Substitutions in a minibinder against a YlbF family regulator

The target was a YlbF family regulator from unclassified Bacillota.

Target sequence: MDEALKEKAKALAQAVKESDVFRAWQQARAELEQRAAAQIMLRDLQRAQAEIMRKVQAGQPVGPEEEERYRRTLETVAYNPYVAAVLQAEQALGQLLAEVNEVIAEELGLGEAEGEGTDGGSGGSAGGGGRGPGEGSGEGDEPRSRLWVPGRP

Starting binder: DEEEEEERQAEQYRQVFRIMARIMLEVFKRVFEDDDDEEDARGLKKLFLKIVNKNYREVTYGNYLLDYKKLLSIFIIFVALRRARRDQ

Computed backbone of the complex, before any changes:
């Protein structure tokens, strides 16, 4: 990537960091970090999601046990305001990033073709181009792994 | 070939999306039952089904993540509204 292009991309990321949507997402995460019960609920949801993904990737049928686990975590998550806030903030941030990508596609003349405006693999979640839901356990410098955040690869 | 691998991954994400959306819809039906009189609940259910139907046919890897997060957000709002009404 050209260095000038890279600098422009960094400036765009900085503008996103300064948005109300990004700040709300940071706040929701910070609030969640202070609530052990909420962290456990989100972890359990992520584990249930990861188990379904694992089975599908292995070509195995998703059984009633995996489905019941996912269903139970869904039924309880809405009662926890900290989990709900993080999940809603993640959706809003993902929507913001999709809007940014759409502006880029329009400027390139790609939005009129009704395509994603990219080379396929990098749609609206390019900044959050993570794995599917429930991809477990990336803890390194990807702290986003326990949360359904846009930053998952 | 990289295109075949990318399409295989997209298909796996479509399968995961369908399973999770079906489970969300089943929970929707139990919580919502025949109480469709509220405009807010009806609007959320319609939006939920629109996203499910879109992704049944058109999901890509990138769209999958965004649309799944949107579905989950709508689901959480809907369940919270139903539970709040029951507690009143």
């Amino acid at each position: 990537m050209d260095e000038a292009l890279k600098e422009k991309a960094k400036a765009l990321a900085q503008a996103v960091k300064e948005s109300d949507v990004f700040r709300a997402w940071q706040q929701a995460r910070a609030e969640l970090e202070q609530r052990a019960a909420a962290q456990i609920m989100l972890r359990d949801l992520q584990r249930a999601q990861a188990e379904i993904m694992r089975k599908v990737q292995a070509g195995q049928p998703v059984g009633p046990e995996e489905e019941e686990r996912y269903r139970r975590t869904l039924e309880t998550v809405a009662y926890n305001p900290y989990v709900a806030a993080v999940l809603q903030a993640e959706q809003a941030l993902g929507q913001l990033l999709a809007e940014v990508n759409e502006v880029i596609a329009e400027e390139l003349g790609l939005g009129e073709a009704e395509g994603e405006g990219t080379d396929g693999g990098s749609g609206g979640s390019a900044g959050g181009g993570g794995r599917g839901p429930g991809e477990g356990s990336g803890e390194g410098d990807e702290p986003r792994s326990r949360l359904w955040v846009p930053g998952r690869p | 070939d990289e295109e075949e691998e990318e399409e295989r991954q997209a298909e796996q994400y479509r399968q995961v999306f369908r399973i999770m959306a079906r489970i969300m819809l089943e929970v929707f039906k139990r919580v919502f039952e025949d109480d469709d009189d509220e405009e807010d609940a009806r609007g959320l259910k319609k939006l939920f089904l629109k996203i499910v139907n879109k992704n049944y046919r058109e999901v890509t890897y990138g769209n999958y993540l965004l649309d799944y997060k949107k579905l989950l957000s709508i689901f959480i709002i809907f369940v919270a509204l139903r539970r709040a009404r029951r507690d009143q």

All structures and changes in binding described here were computed, and none was checked by experiment.

The first variant was Tyr13Lys, in binder helix 1, where the tyrosine lay against target Met53. Predicted affinity stayed about the same. The lysine found no lasting partner, suggesting that the Met53 contact was dispensable here. The starting design was kept.

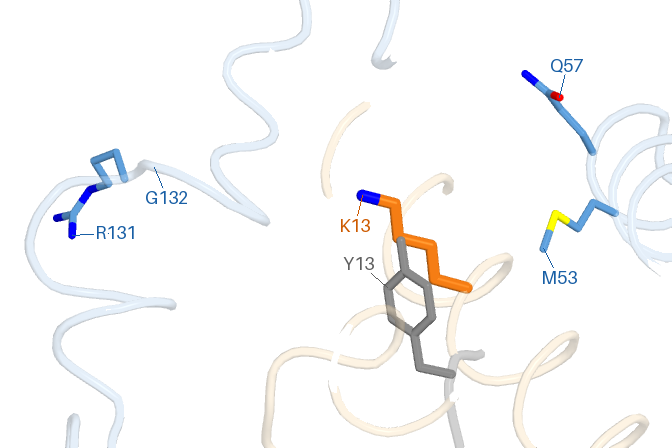
Tyr13Lys with target Met53 and Gln57, showing the old side chain in gray, the new one in orange and target residues in blue. Throughout, dashed lines are the polar contacts of just the one model drawn; some don't hold up in repeat predictions, and the text doesn't count them.

Val27Phe and Ser73Val came together. Val27, in helix 1, touched target Arg71 and Glu75, and Ser73, in helix 3, touched target Gln91. Modelled in complex, this variant was seemingly no different as a binder. Phe27 kept only Glu75 while Val73 added target Gln88, so a loss and a gain may have cancelled. Neither was retained.

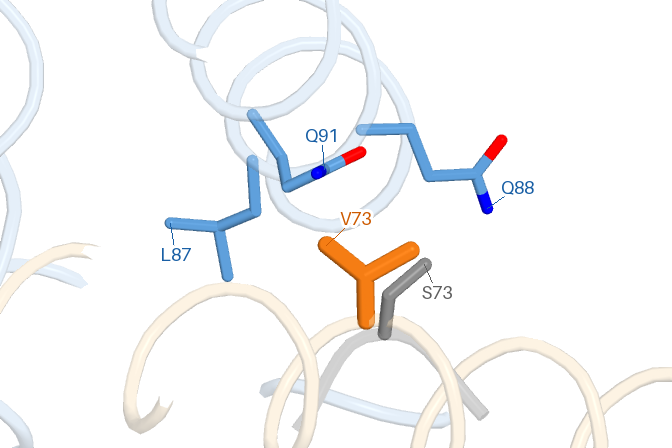
Ser73Val with target Leu87, Gln88 and Gln91.

Tyr61Asn replaced a helix 3 ring that rested on target Gly129. With this substitution, predicted binding appeared essentially unaffected. The asparagine made no steady contact, so the ring's brush with glycine probably contributed little. Tyr61 stayed.

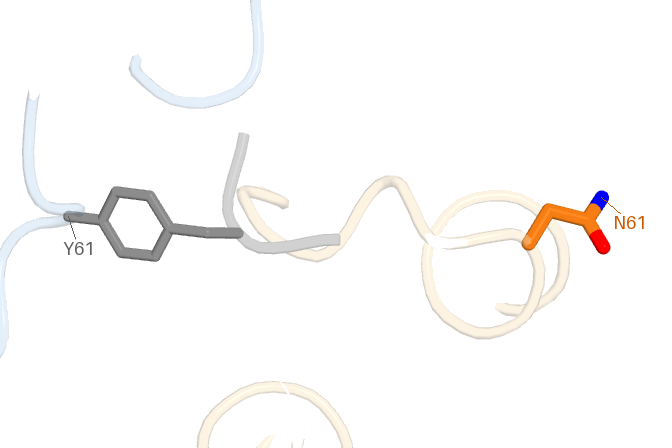
Tyr61Asn, with the old binder overlaid on the new pose and no target residue close enough to draw.

Tyr68Gly removed a helix 3 side chain that hydrogen bonded to target Gln49 and Tyr70. Predicted affinity hardly moved, and the tyrosine was kept. Glycine lost those bonds, but the binder shifted and its Ile77 met target Leu87 and Gln91, which may have compensated.

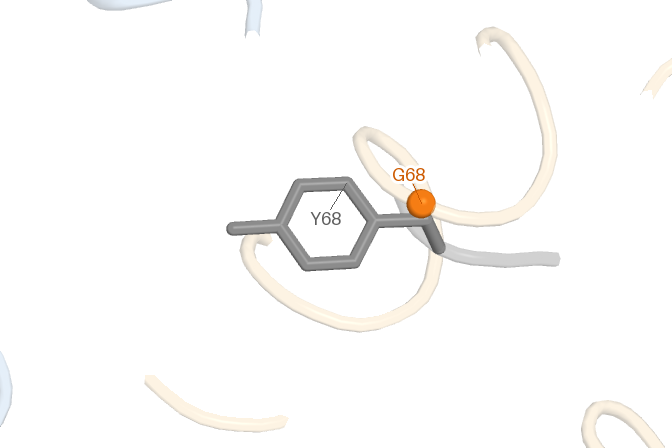
Tyr68Gly, with the old binder overlaid on the new pose and no target residue in drawing range.

Asn63Ser and Val79Lys were both in helix 3, where Asn63 had no steady partner and Val79 sat against target Ala78. The modelled variant was seemingly a weaker binder and was dropped. Ser63 remained unengaged, while Lys79 kept Ala78 and hydrogen bonded to target Tyr79. A charge may be costly on that rather nonpolar patch, but neither substitution was tested alone.

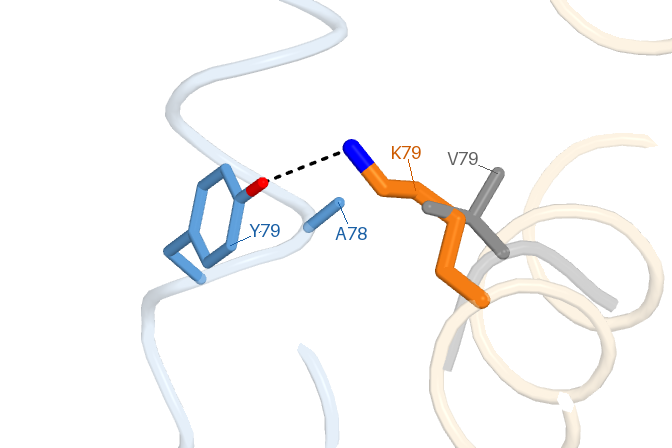
Val79Lys with target Ala78 and Tyr79, the old binder overlaid on the new pose.

Val16Ile enlarged a helix 1 residue that touched target Met53 and Val56. In its presence, predicted binding appeared greatly enhanced. Isoleucine kept the same partners, and its extra carbon plausibly filled that hydrophobic spot more snugly. The pose also adjusted, bringing binder Tyr64 onto Met53 and letting binder Gln12 hydrogen bond to the backbone of target Gln57. This became the best design so far.

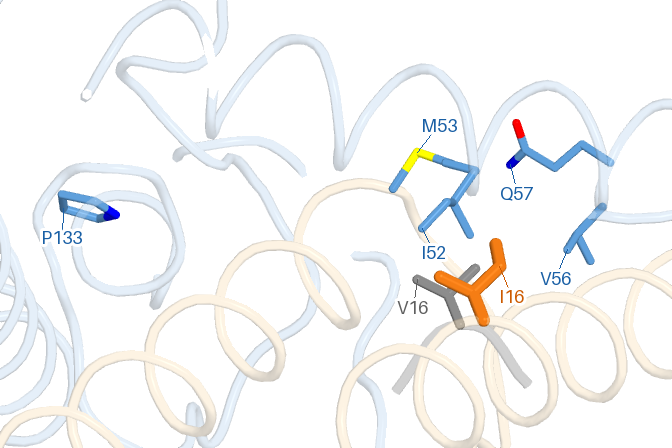
Val16Ile with target Ile52, Met53, Val56 and Gln57.

On that background, Val27Lys replaced a valine now touching target Arg71, Leu74 and Glu75. Predicted affinity fell sharply. The lysine formed a salt bridge with Glu75 but left Arg71 and Leu74, and binder Met24 also lost Leu74. Since phenylalanine had been tolerated in an earlier pair, positive charge near Arg71 seemed a likelier problem than size.

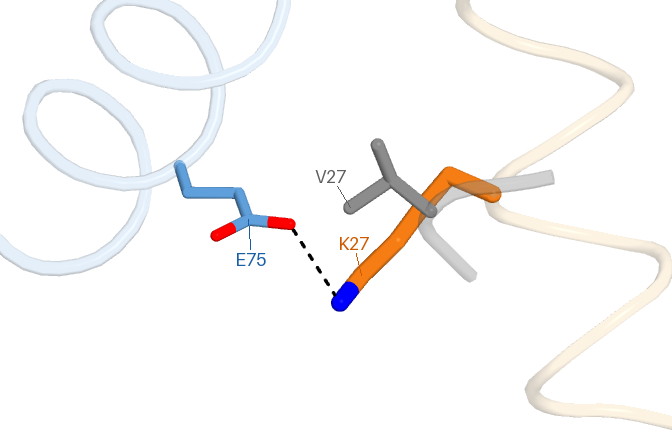
Val27Lys with target Glu75, the old binder overlaid on the new pose.

Leu72Ser changed the helix 3 leucine that leaned on target Leu87. Modelled with the target, this variant seemed a much weaker binder. Serine only grazed target Gln49 and Tyr70, and binder Tyr68 lost its hydrogen bond to the latter. A small polar side chain probably could not replace the hydrophobic packing between the leucines.

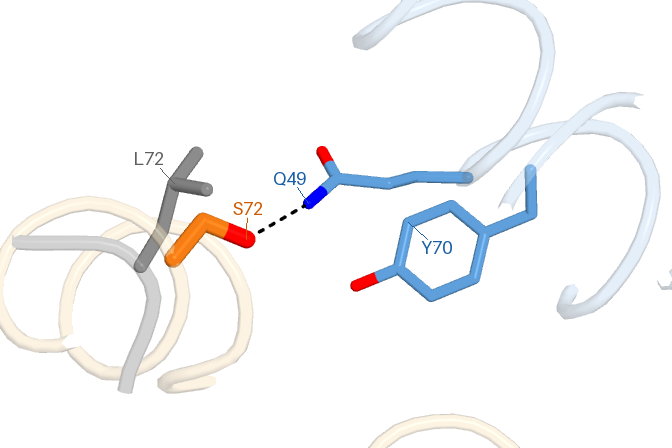
Leu72Ser with target Gln49 and Tyr70, the old binder overlaid on the new pose.

Leu66Ile altered a helix 3 position that had no stable target contact. With isoleucine there, predicted binding appeared diminished. It found no partner either, and binder Tyr64 slipped off target Met53. The contacts at position 66 did not explain the result, though branching close to the backbone makes isoleucine less suited to helices.

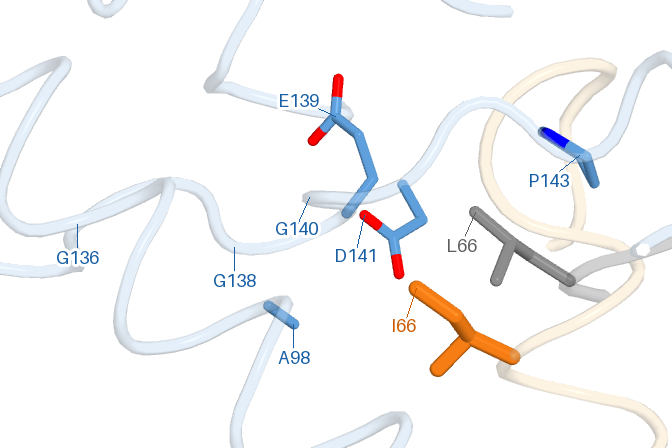
Leu66Ile with target Ala98, Gly138 and Glu139.

Tyr64Phe took the hydroxyl off the helix 3 ring lying against target Met53. Predicted affinity went down. Phenylalanine still touched Met53, but the pose moved and binder Met24 lost target Leu74. The hydroxyl may have helped position the binder, although it had shown no steady hydrogen bond to the target.

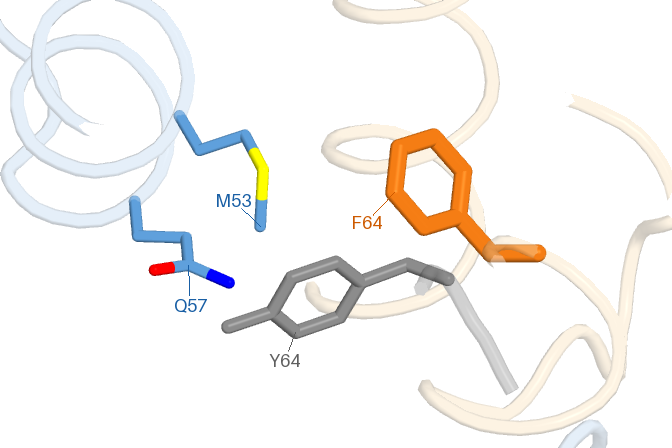
Tyr64Phe with target Met53 and Gln57.

Glu58Ile and Gly62Glu were next made on the Val16Ile design. Glu58, in a binder loop, skimmed target Arg146 and a glycine-rich stretch, while Gly62, in helix 3, only just reached target Glu135. With both present, predicted binding appeared enhanced. Ile58 had no steady partner, and Glu62 settled against target Val149. Binder Tyr64 gained a hydrogen bond to target Gln49, and binder Lys69 a salt bridge to target Glu90. Replacing glycine may have steadied the helix, but the credit could not be divided. Both joined the best design so far.

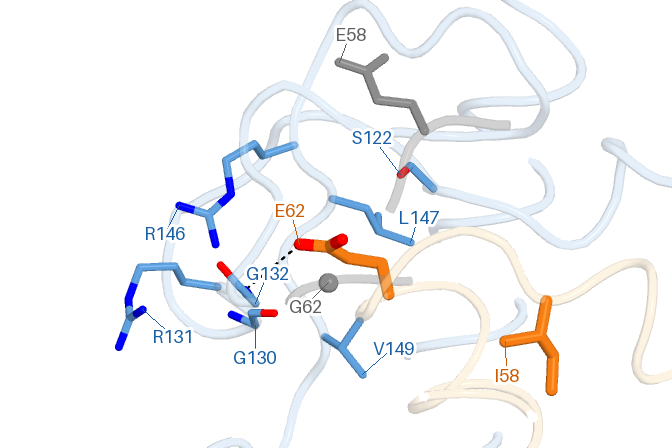
Gly62Glu and Glu58Ile with target residues including Arg131, Arg146 and Val149.

Val31Ile was paired with Leu66Phe. Val31, in helix 1, faintly touched target Tyr79, and Leu66 now lay on target Gly94. In the modelled complex, the variant seemed to bind about equally well. Ile31 engaged target Glu75 and Tyr79, and Phe66 added target Ala98, but losses elsewhere, including binder Leu65 leaving target Val149, may have offset this. Neither was carried forward.

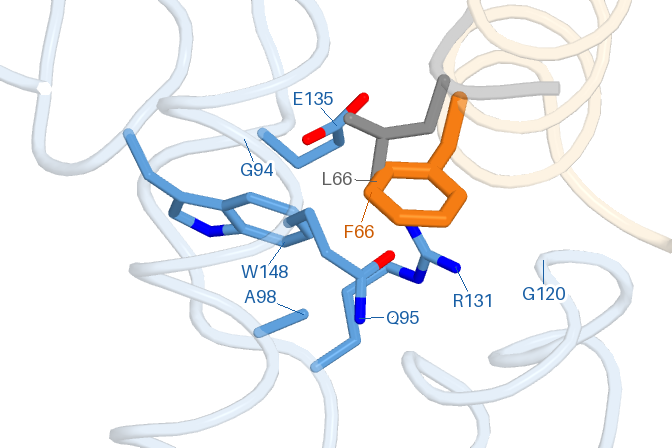
Leu66Phe with target Gly94, Gln95 and Ala98.

Glu6Arg and Tyr13Asn both fell in helix 1, where Glu6 had no lasting contact and Tyr13 now only grazed target Gln57. Predicted affinity dropped steeply. Neither new residue engaged the target, and binder Tyr64 lost target Gln49 and Met53. Asparagine's poor fit to helices or the charge reversal could have been responsible. Losing the ring alone seemed less likely, given the earlier Tyr13Lys result.

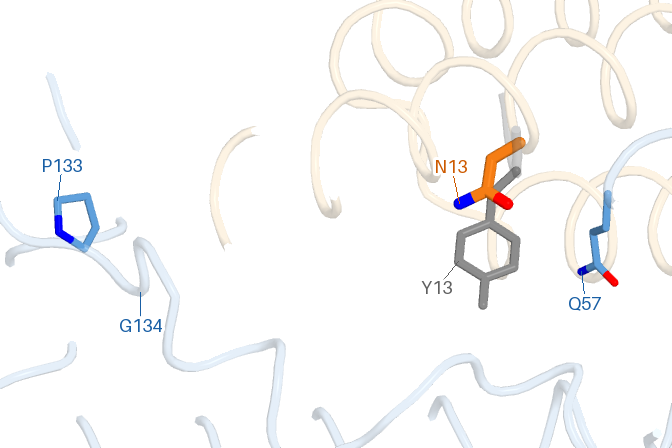
Tyr13Asn with target Gln57, Pro133 and Gly134.

Tyr68Ser shortened a residue now nestled against target Gln49 and Tyr70 and hydrogen bonded to the latter. The modelled variant was seemingly a weaker binder. Serine held neither partner, and binder Met20 lost target Ile52. Glycine had been tolerated here in the starting design, so the ring's value probably depended on the pose and on whether other contacts compensated.

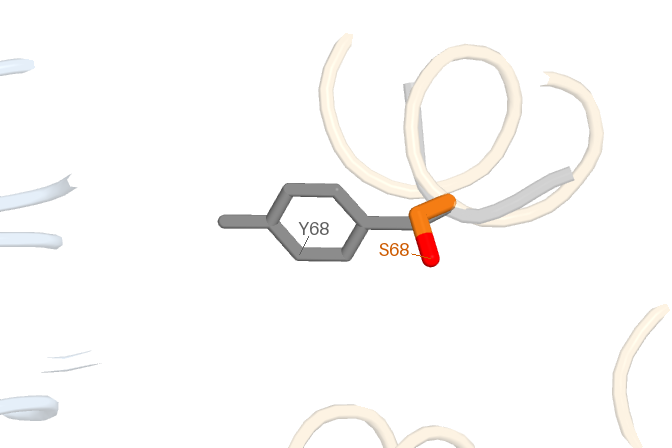
Tyr68Ser, with the old binder overlaid on the new pose and no target residue near enough to show.

Lys69Ser replaced a helix 3 lysine that formed a salt bridge with target Glu90, touched target Gln91 and hydrogen bonded to the backbone of target Pro150. In its presence, predicted binding appeared about unchanged. Serine still touched Gln91 and Pro150, and the lost polar bonds may have been worth little in competition with water. The lysine was kept.

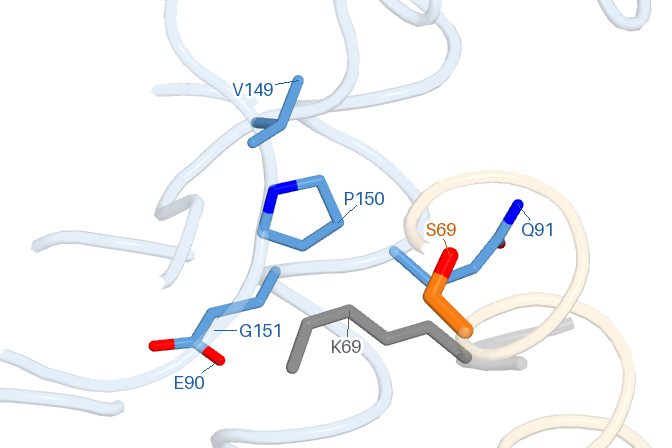
Lys69Ser with target Glu90, Gln91 and Pro150.

The best design overall carried Val16Ile, Glu58Ile and Gly62Glu. It was predicted to bind far better than the start, with a confidently modelled interface.

Final binder: DEEEEEERQAEQYRQIFRIMARIMLEVFKRVFEDDDDEEDARGLKKLFLKIVNKNYRIVTYENYLLDYKKLLSIFIIFVALRRARRDQ

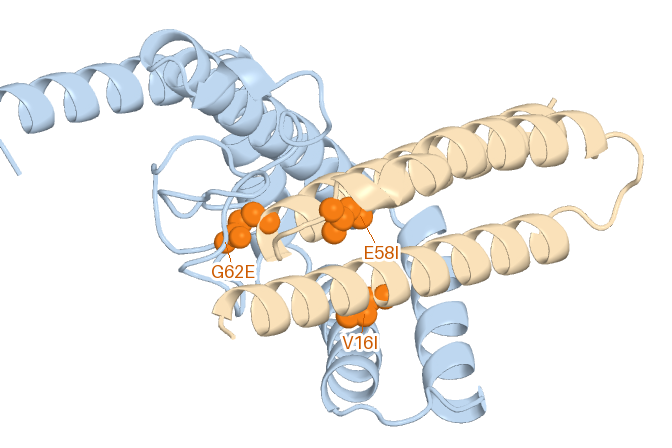
The final complex, with the target pale blue, the binder pale orange and side chains that differ from the start as orange spheres.

For this target, the predictions favored a largely hydrophobic face built from binder helices 1 and 3. That meant isoleucine at 16 against target Met53 and Val56, an uncharged nonpolar residue at 27 near target Arg71 and Leu74, and leucine at 72 against target Leu87. In the improved designs they also favored tyrosines at 64 and 68, which combined packing with hydrogen bonds around target Gln49, Met53 and Tyr70, along with binder Ile58 and Glu62 as a pair. Binder position 69 did not need its salt bridge.

The predictions disfavored lysine at binder position 27, serine at 72 or 68, phenylalanine at 64 and isoleucine at 66, as well as Asn63Ser with Val79Lys and Glu6Arg with Tyr13Asn. In particular, they favored keeping close nonpolar packing over trading it for a new salt bridge.